# Reshaping a minibinder against an archaeal Hsp20 protein

The starting design was a 79-residue minibinder that lay along the N-terminal strand of its target, an Hsp20 family protein from Archaea.

Target sequence: MDHFYFYIEKRKKESGMDAHLLEEADFSCEEHGVARPNVYERKEANRYHYLIELDGVKRKKDIDVSLEAGDVLNITAKPSLQVIYRSLSGNIPIKEYRARIQIPMDVDAEDIGAEFKKKEEMLHITVQKPKKAKEIEVK

Starting binder: DYRPLYSDDDFEYRVFIVLRDADGREIYRQESPGSFRTLSEAQLYGFAAVFDLSARTGVPVSEDVRESYDWLRAREARQ

The predicted pose of the binder on its target:
Amino acid sequence: MDHFYFYIEKRKKESGMDAHLLEEADFSCEEHGVARPNVYERKEANRYHYLIELDGVKRKKDIDVSLEAGDVLNITAKPSLQVIYRSLSGNIPIKEYRARIQIPMDVDAEDIGAEFKKKEEMLHITVQKPKKAKEIEVK
Amino acid sequence: DYRPLYSDDDFEYRVFIVLRDADGREIYRQESPGSFRTLSEAQLYGFAAVFDLSARTGVPVSEDVRESYDWLRAREARQ
């Protein structure tokens, strides 16, 4: 029988992200609505930036960020709106995002900042690089 | 550092309305007349459009879309 449906495409404009795609989203294999979001990285001289697309997340209280072992960021977030993506079998609703980000070096939690960009529905994480260059005393 | 990572206008959402036959083939596909700045606006447009088309033509809305709508309404009711 014939039927109507719709799907949504999120598009970036040409002036887009000034950051590199680190991890591509994976919505195709999560039958229980858990998905991996897009993650972008920008490396600067003294810090790293991570941008995580959290479409449908409306409240910062629905986002958890933790640092594991000093070098892995764990992110979970629950959208307030069901995100619907087109797949081969129909529409796949997303109920929760999960992301793990390997930081290139060990850092302390105080060197990490996290800000939820509510209008854009993006999580922005900054990681300050540790101070370097210690003098070695010659005896 | 004044170089932004992105601008407020970096993203847009577009909605595609599709009529699909019994074999799963797209008979008809129509893009929304414009774009939306939020997922919420795009979803509301999509639901409104397919429910309106269904009412006018007698062609049903897909089960997946109806289930997604019901889930959204149930989640909003728990707010």

The binder's first strand paired backbone to backbone with target residues 3–11, while its first helix covered target Phe4, Phe6 and Ile8. Its N-terminal loop lay near target Arg42 and Leu51, and its second helix reached target Leu81 and Gln82.

All structures and binding effects here were computed, and none is an experimental finding. Each variant was compared with the parent, the best design so far, and its substitutions were carried forward only if it did better.

## Variant 1

In this model, p.Tyr2Trp + p.Pro60Ile + p.Ser62Ala appeared to leave the binder better at binding the target. Tyr2, in the N-terminal loop, had lacked a steady contact. In a shifted pose, the broader Trp2 ring lay against target residues 40–42 and 49–51, plausibly burying more surface. Loop positions 60 and 62 kept their backbone hydrogen bonds to target Phe4. The three became part of the parent together, so none had sole credit.

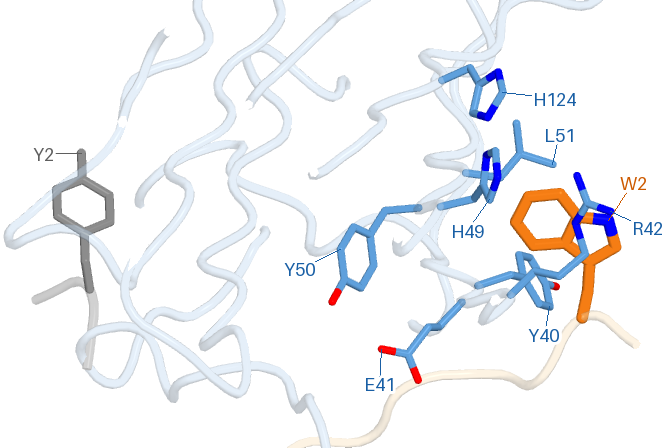
Binder p.Tyr2Trp near target Tyr40, Arg42 and Leu51, with the old side chain gray, the new one orange and target residues blue. Here and below, any dashes link polar atoms that lie close in one sampled model; a bond that most other predictions lack is treated as absent in the text.

## Variant 2

Upon p.Phe11Tyr + p.Arg14Leu, the complex was predicted to form more readily. Both sat in the first strand. Tyr11 touched target Lys10, Arg11 and Lys12, as phenylalanine had. Leu14 still rested against target Arg11 but removed a neighbouring positive charge, which may have relieved repulsion. This became the parent.

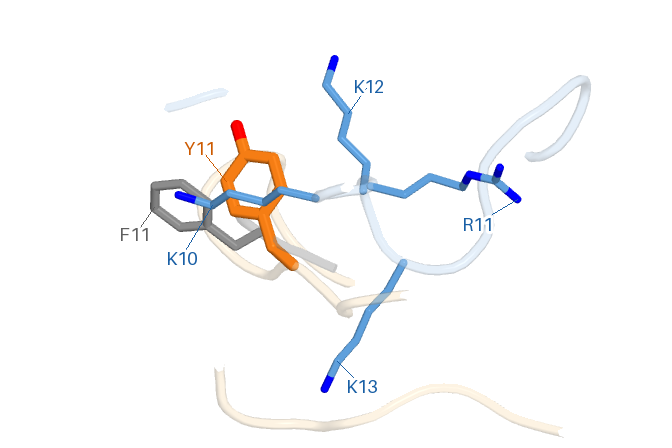
Binder p.Phe11Tyr beside target Lys10, Arg11 and Lys12.

## Variant 3

A quick computational pass on p.Leu5Phe + p.Leu14Ser + p.Arg20Tyr suggested much weaker binding. Loop residue Leu5 had formed a backbone hydrogen bond with target Val39. Phe5 lost it as the pose shifted, and binder Trp2 left target Tyr40 and Glu41. Ser14 no longer reached target Arg11, while Tyr20 kept arginine's contacts. The ring at position 5 may have dislodged the loop.

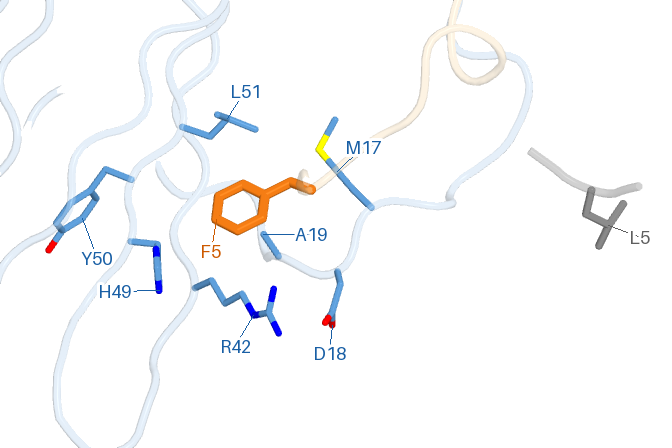
Binder p.Leu5Phe near target Ala19, Arg42, His49 and Leu51.

## Variant 4

Scoring p.Phe16His + p.Ala74Arg + p.Arg78Tyr predicted poorer binding. In the first strand, His16 stayed against target Tyr7 and traded packing on target Glu9 for a hydrogen bond. Positions 74 and 78, in the second helix, had no steady contact before or after. The contacts offered no clear explanation, and variant 2 remained the parent.

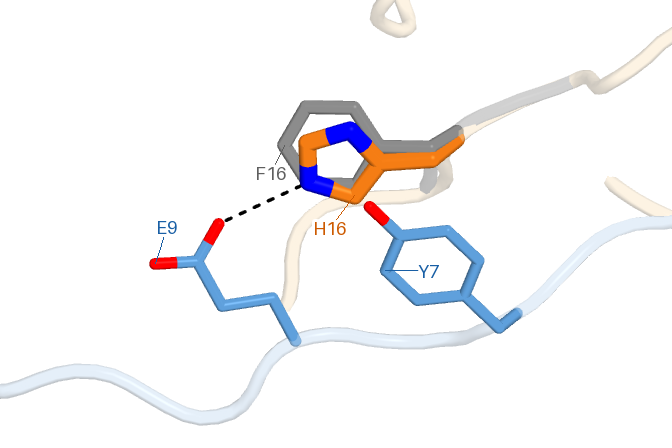
Binder p.Phe16His beside target Tyr7 and Glu9.

## Variant 5

In the model, p.Phe16His + p.Trp71Val + p.Arg78Tyr appeared to improve binding. His16 again hydrogen-bonded to target Glu9, but now the second helix engaged. Val71 met target Glu120 and Glu121, where tryptophan had held no steady contact. Tyr78 lay against target Leu51, Lys117, Glu120 and Met122 and hydrogen-bonded to His124.

Two substitutions were shared with variant 4, so the difference lay in gaining Val71, keeping Ala74, or both. Small side chains probably let the helix approach the target. This became the parent.

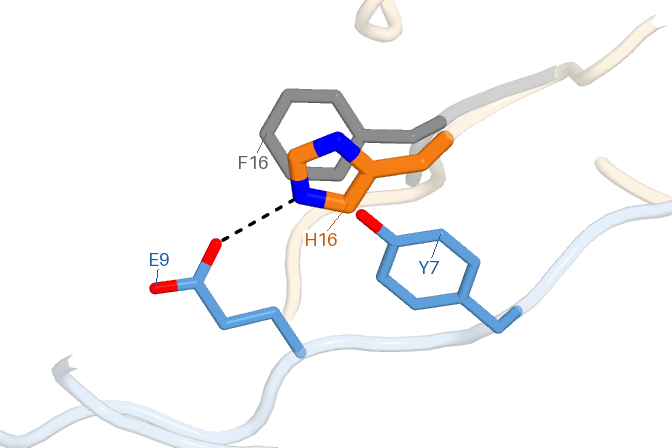
Binder p.Phe16His with target Tyr7 and Glu9.

## Variant 6

Upon p.Leu19Arg + p.Gln43Arg + p.Val65Thr, the modelled complex formed far less readily. Strand residue Arg19 gained a salt bridge to target Asp2 but left His3. Helical Arg43 exchanged packing on target Ile8 for a salt bridge to Asp55, and Thr65, in the second helix, lost target Tyr5. The new charge pairs apparently could not repay a more polar cover over a largely hydrophobic strand.

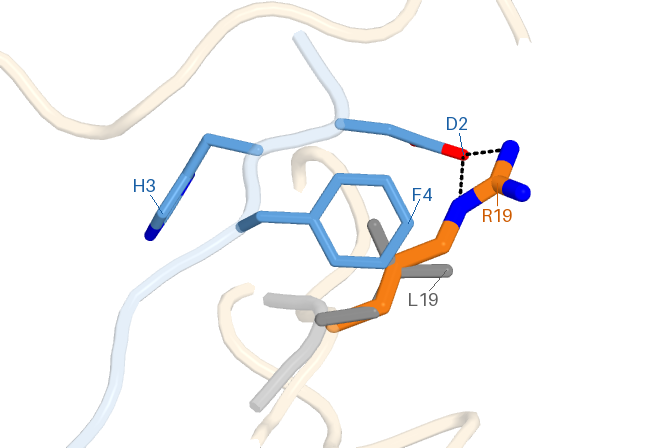
Binder p.Leu19Arg near target Asp2, His3 and Phe4.

## Variant 7

A quick pass on p.Asp1Asn + p.Arg3Asn + p.Arg75Ile predicted a large loss of binding. In the parent's second helix, Arg75 formed salt bridges with target Glu53 and Asp55 and hydrogen bonds to the backbone of Glu120 and Glu121. Isoleucine could supply neither and touched only target Ser80 in a shifted pose. Asn3 lost both salt bridge and backbone pairing with target Glu41, while position 1 remained peripheral. Both ends of the binder seemed to lose anchors.

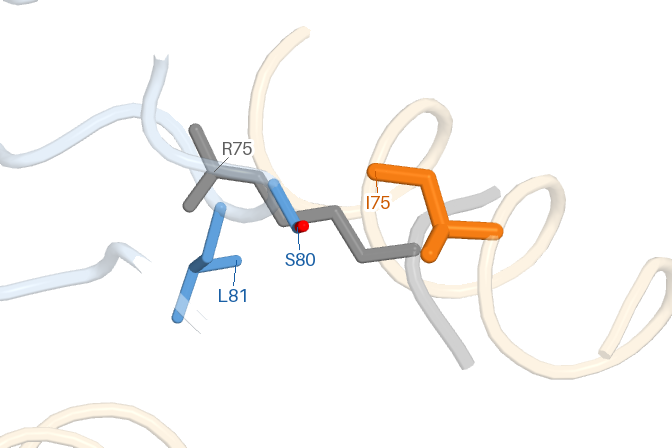
Binder p.Arg75Ile near target Ser80 and Leu81.

## Variant 8

Scoring p.Asp10Glu + p.Arg20His + p.Arg75Ile suggested far poorer predicted binding. The pose shifted, and Ile75 had no steady contact. Loop residue Glu10 moved its salt bridge from target Lys12 to Lys13 and lost backbone pairing there. His20 lost contact with target Tyr5 and a hydrogen bond to His3. With Arg3 intact this time, suspicion fell more heavily on position 75.

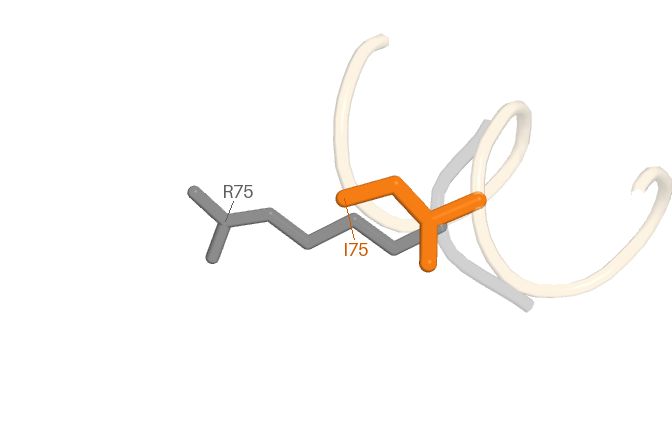
Binder p.Arg75Ile, with no target residue close enough to draw.

## Variant 9

In this model, p.Pro4Ile + p.Leu19Gln + p.Arg75Glu appeared to leave the binder much worse at binding. Glu75 abandoned target Glu53 and Asp55, which would presumably repel it, and paired with target Lys118. As the pose shifted, Ile4 lost proline's contact with target Tyr40, and binder Trp2 left target residues 40–42. Gln19 kept only target Phe4.

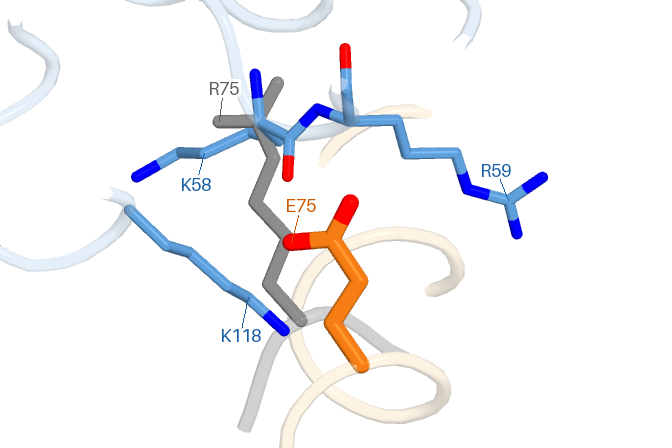
Binder p.Arg75Glu near target Lys58, Arg59 and Lys118.

## Variant 10

Upon p.Pro4Arg + p.Glu67Gln + p.Arg75Tyr, the complex was predicted to form much less readily. Arg4 still touched target Tyr40, and helical Gln67 gave up only glancing contacts. Tyr75 had no steady partner, suggesting that a large, polar but neutral ring could not replace arginine at this acidic site.

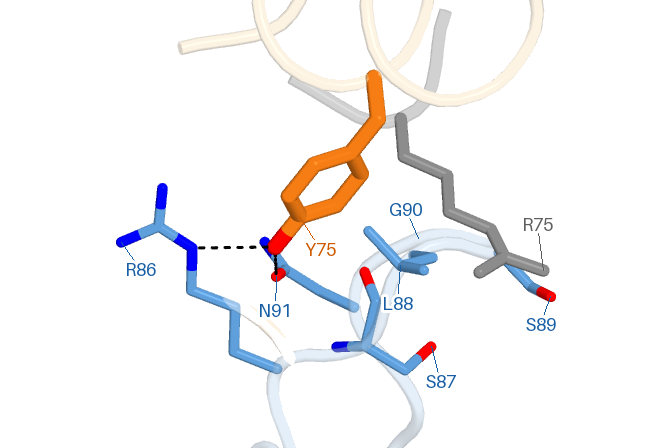
Binder p.Arg75Tyr near target residues Arg86 through Asn91.

## Variant 11

A quick computational pass on p.Glu12Met + p.Leu14Phe + p.Arg75Lys pointed to much weaker binding. Lys75 kept both salt bridges but lost the hydrogen bonds to the backbone of target Glu120 and Glu121, so arginine's branched tip may have offered more than charge. However, strand residue Met12 also lost a salt bridge to target Arg11, which Phe14 now touched, leaving the cause uncertain.

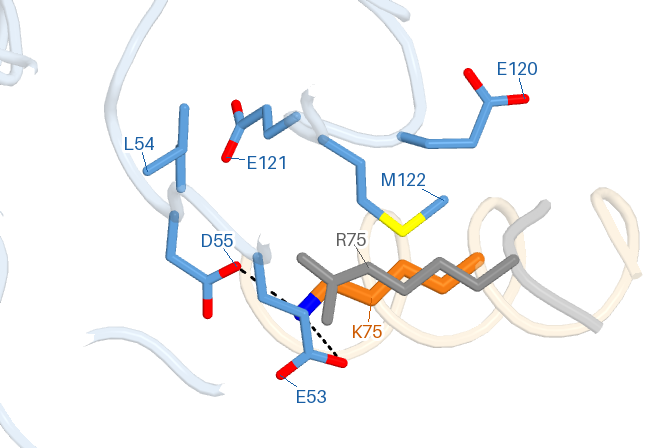
Binder p.Arg75Lys among target Glu53, Asp55, Glu120 and Glu121.

## Variant 12

Scoring p.Phe47Pro + p.Leu53Ile + p.Tyr78Trp predicted far poorer binding. In the first helix, Pro47 and Ile53 still touched target Phe6 and Phe4, respectively. Trp78 kept tyrosine's neighbours, although its hydrogen bond moved from target His124 to Glu120. These modest changes hardly explained the loss, but proline lacks a backbone NH and may have strained the helix.

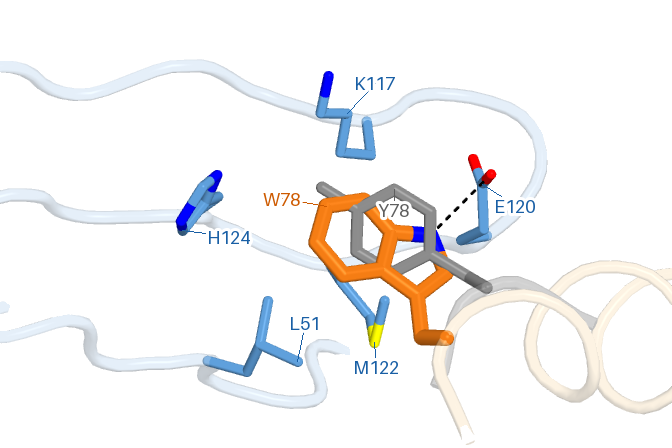
Binder p.Tyr78Trp beside target Leu51, Glu120, Met122 and His124.

## Variant 13

In the model, p.Leu5Tyr + p.Phe47Lys + p.Ile60Ser appeared to weaken binding greatly. Tyr5 lost target Val39, Glu41 and Ile101 and touched only Ala19, echoing the displacement seen with phenylalanine. Lys47 placed a charged side chain against target Phe6. Ser60 kept its backbone pairing but no longer covered target Met1 and His3. Each plausibly cost nonpolar packing.

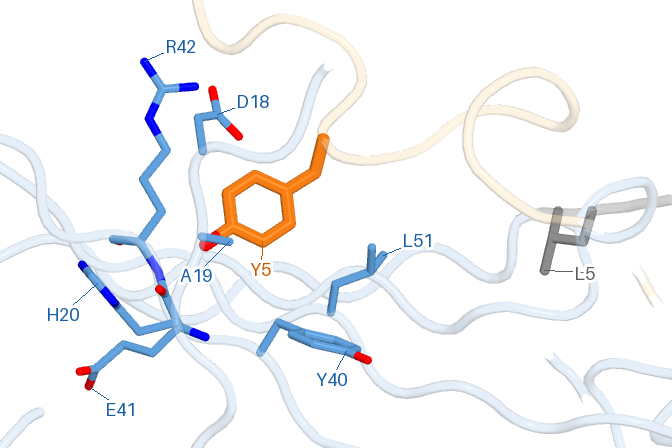
Binder p.Leu5Tyr near target Ala19, Glu41 and Arg42.

## Variant 14

Upon p.Ile17His + p.Leu53Glu + p.Arg75Asn, the modelled complex formed far less readily. Short, neutral Asn75 lost arginine's network and touched only target Lys118. Glu53 of the binder set a charge beside target Phe4, probably a poor exchange for leucine. Strand position 17 only grazed target Tyr5 and Phe6 in either form.

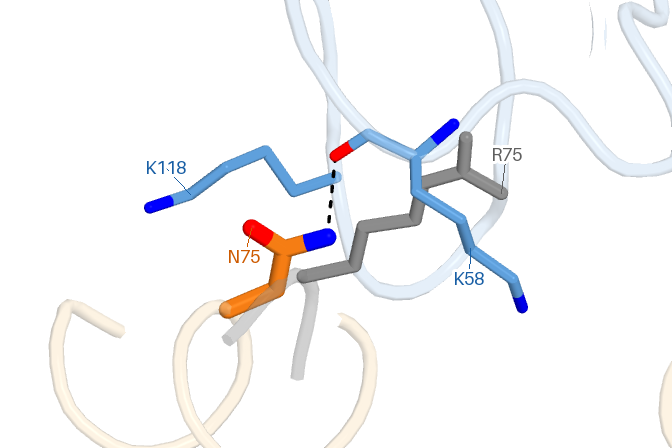
Binder p.Arg75Asn near target Lys58 and Lys118.

## Variant 15

A quick pass on p.Tyr6Gly + p.Leu39His + p.Arg75Asn predicted a steep drop in binding. In the loop, Gly6 lost tyrosine's packing on target Arg36 and Val39 and its hydrogen bond to the Arg100 backbone. Asn75 merely brushed target Lys118. Helical His39 kept target Ile8 and added a hydrogen bond to Glu121, apparently too little compensation.

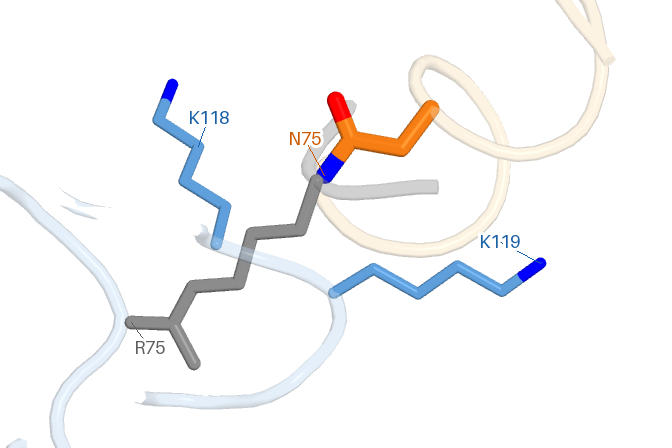
Binder p.Arg75Asn near target Lys118 and Lys119.

## Variant 16

Scoring p.Leu5Ile + p.Ala74Gly + p.Tyr78Leu suggested much poorer predicted binding. Ile5 kept its backbone pairing but swapped target Ile101 for Tyr50. Gly74 lost most of alanine's contact with target Lys119 and Glu120, and may have loosened the helix. Leu78 no longer reached target Leu51, Lys117 or His124. The second helix seemed to have lost much of its grip.

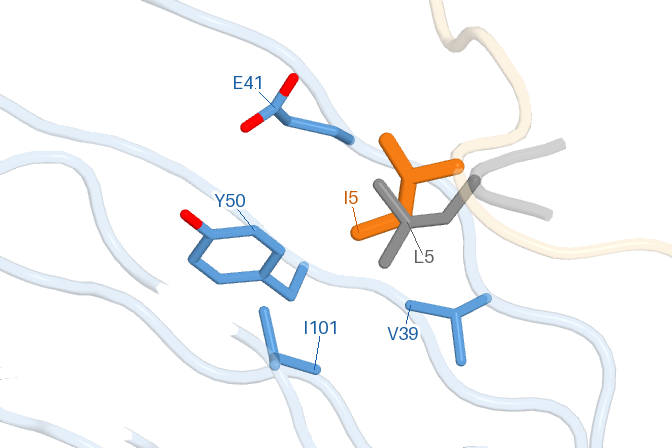
Binder p.Leu5Ile among target Val39, Glu41, Tyr50 and Ile101.

## Variant 17

In this model, p.Asp1Phe + p.Leu14Phe + p.Ser54Asp appeared to leave the binder far worse at binding. Positions 1 and 54 remained at the fringe of the interface. Phe14 gained contact with target Arg11, while binder Glu12 lost its salt bridge to that residue. The ring may have displaced this charge pair, though the contacts poorly explained so large a drop.

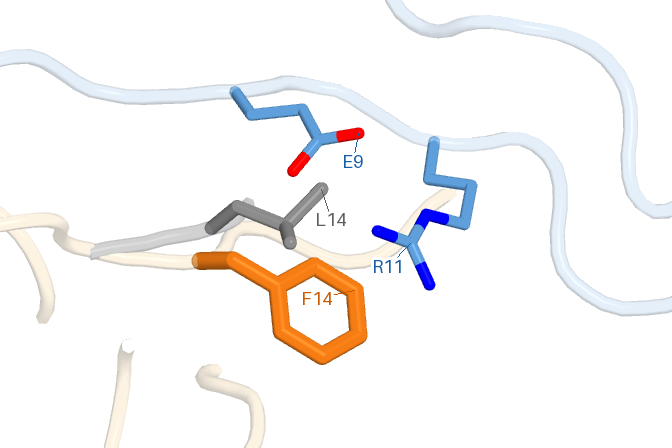
Binder p.Leu14Phe beside target Glu9 and Arg11.

## Variant 18

Upon p.Asp8Lys + p.His16Tyr, the complex was predicted to form far less readily. Reversing the charge at loop position 8 removed salt bridges to target Lys10 and Arg36, and nearby binder Tyr6 lost target Arg36 and Val39. Tyr16 preserved histidine's contacts and added packing on target Glu9, making Lys8 the likelier cause.

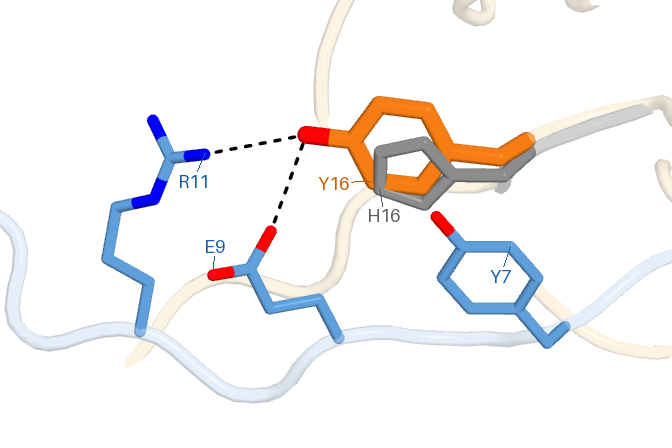
Binder p.His16Tyr beside target Tyr7, Glu9 and Arg11.

## What this target wants from a binder

The best design was variant 5, with a confidently modelled interface and far better predicted binding than the start. It carried p.Tyr2Trp + p.Phe11Tyr + p.Arg14Leu + p.Phe16His + p.Pro60Ile + p.Ser62Ala + p.Trp71Val + p.Arg78Tyr.

Final binder: DWRPLYSDDDYEYLVHIVLRDADGREIYRQESPGSFRTLSEAQLYGFAAVFDLSARTGVIVAEDVRESYDVLRAREAYQ

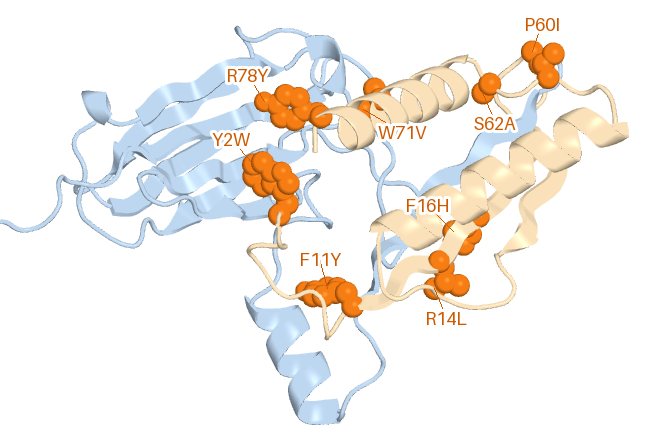
The final complex, with the target pale blue, the binder pale orange and side chains that differ from the start as orange spheres.

Because substitutions came in groups, individual preferences remain inferences. The predictions favored backbone pairing along the target's N-terminal strand, with binder Leu19, Phe47, Leu53, Ile60 and Val65 providing nonpolar cover. Near the target's basic residues, they favored acidic binder Asp8, Asp10 and Glu12 and an uncharged Leu14.

In the binder's N-terminal loop, they favored a broad Trp2 ring, Arg3 paired with target Glu41, leucine at position 5 and tyrosine at 6. In the second helix, they favored compact Val71 and Ala74, Tyr78 reaching target His124, and Arg75 linking target Glu53 and Asp55 to the backbone at 120–121. Every variant that replaced Arg75 fared far worse.

The predictions argued against rings at binder position 5, positive charge at 8, charged side chains over the target's hydrophobic strand, and proline or glycine within the helices.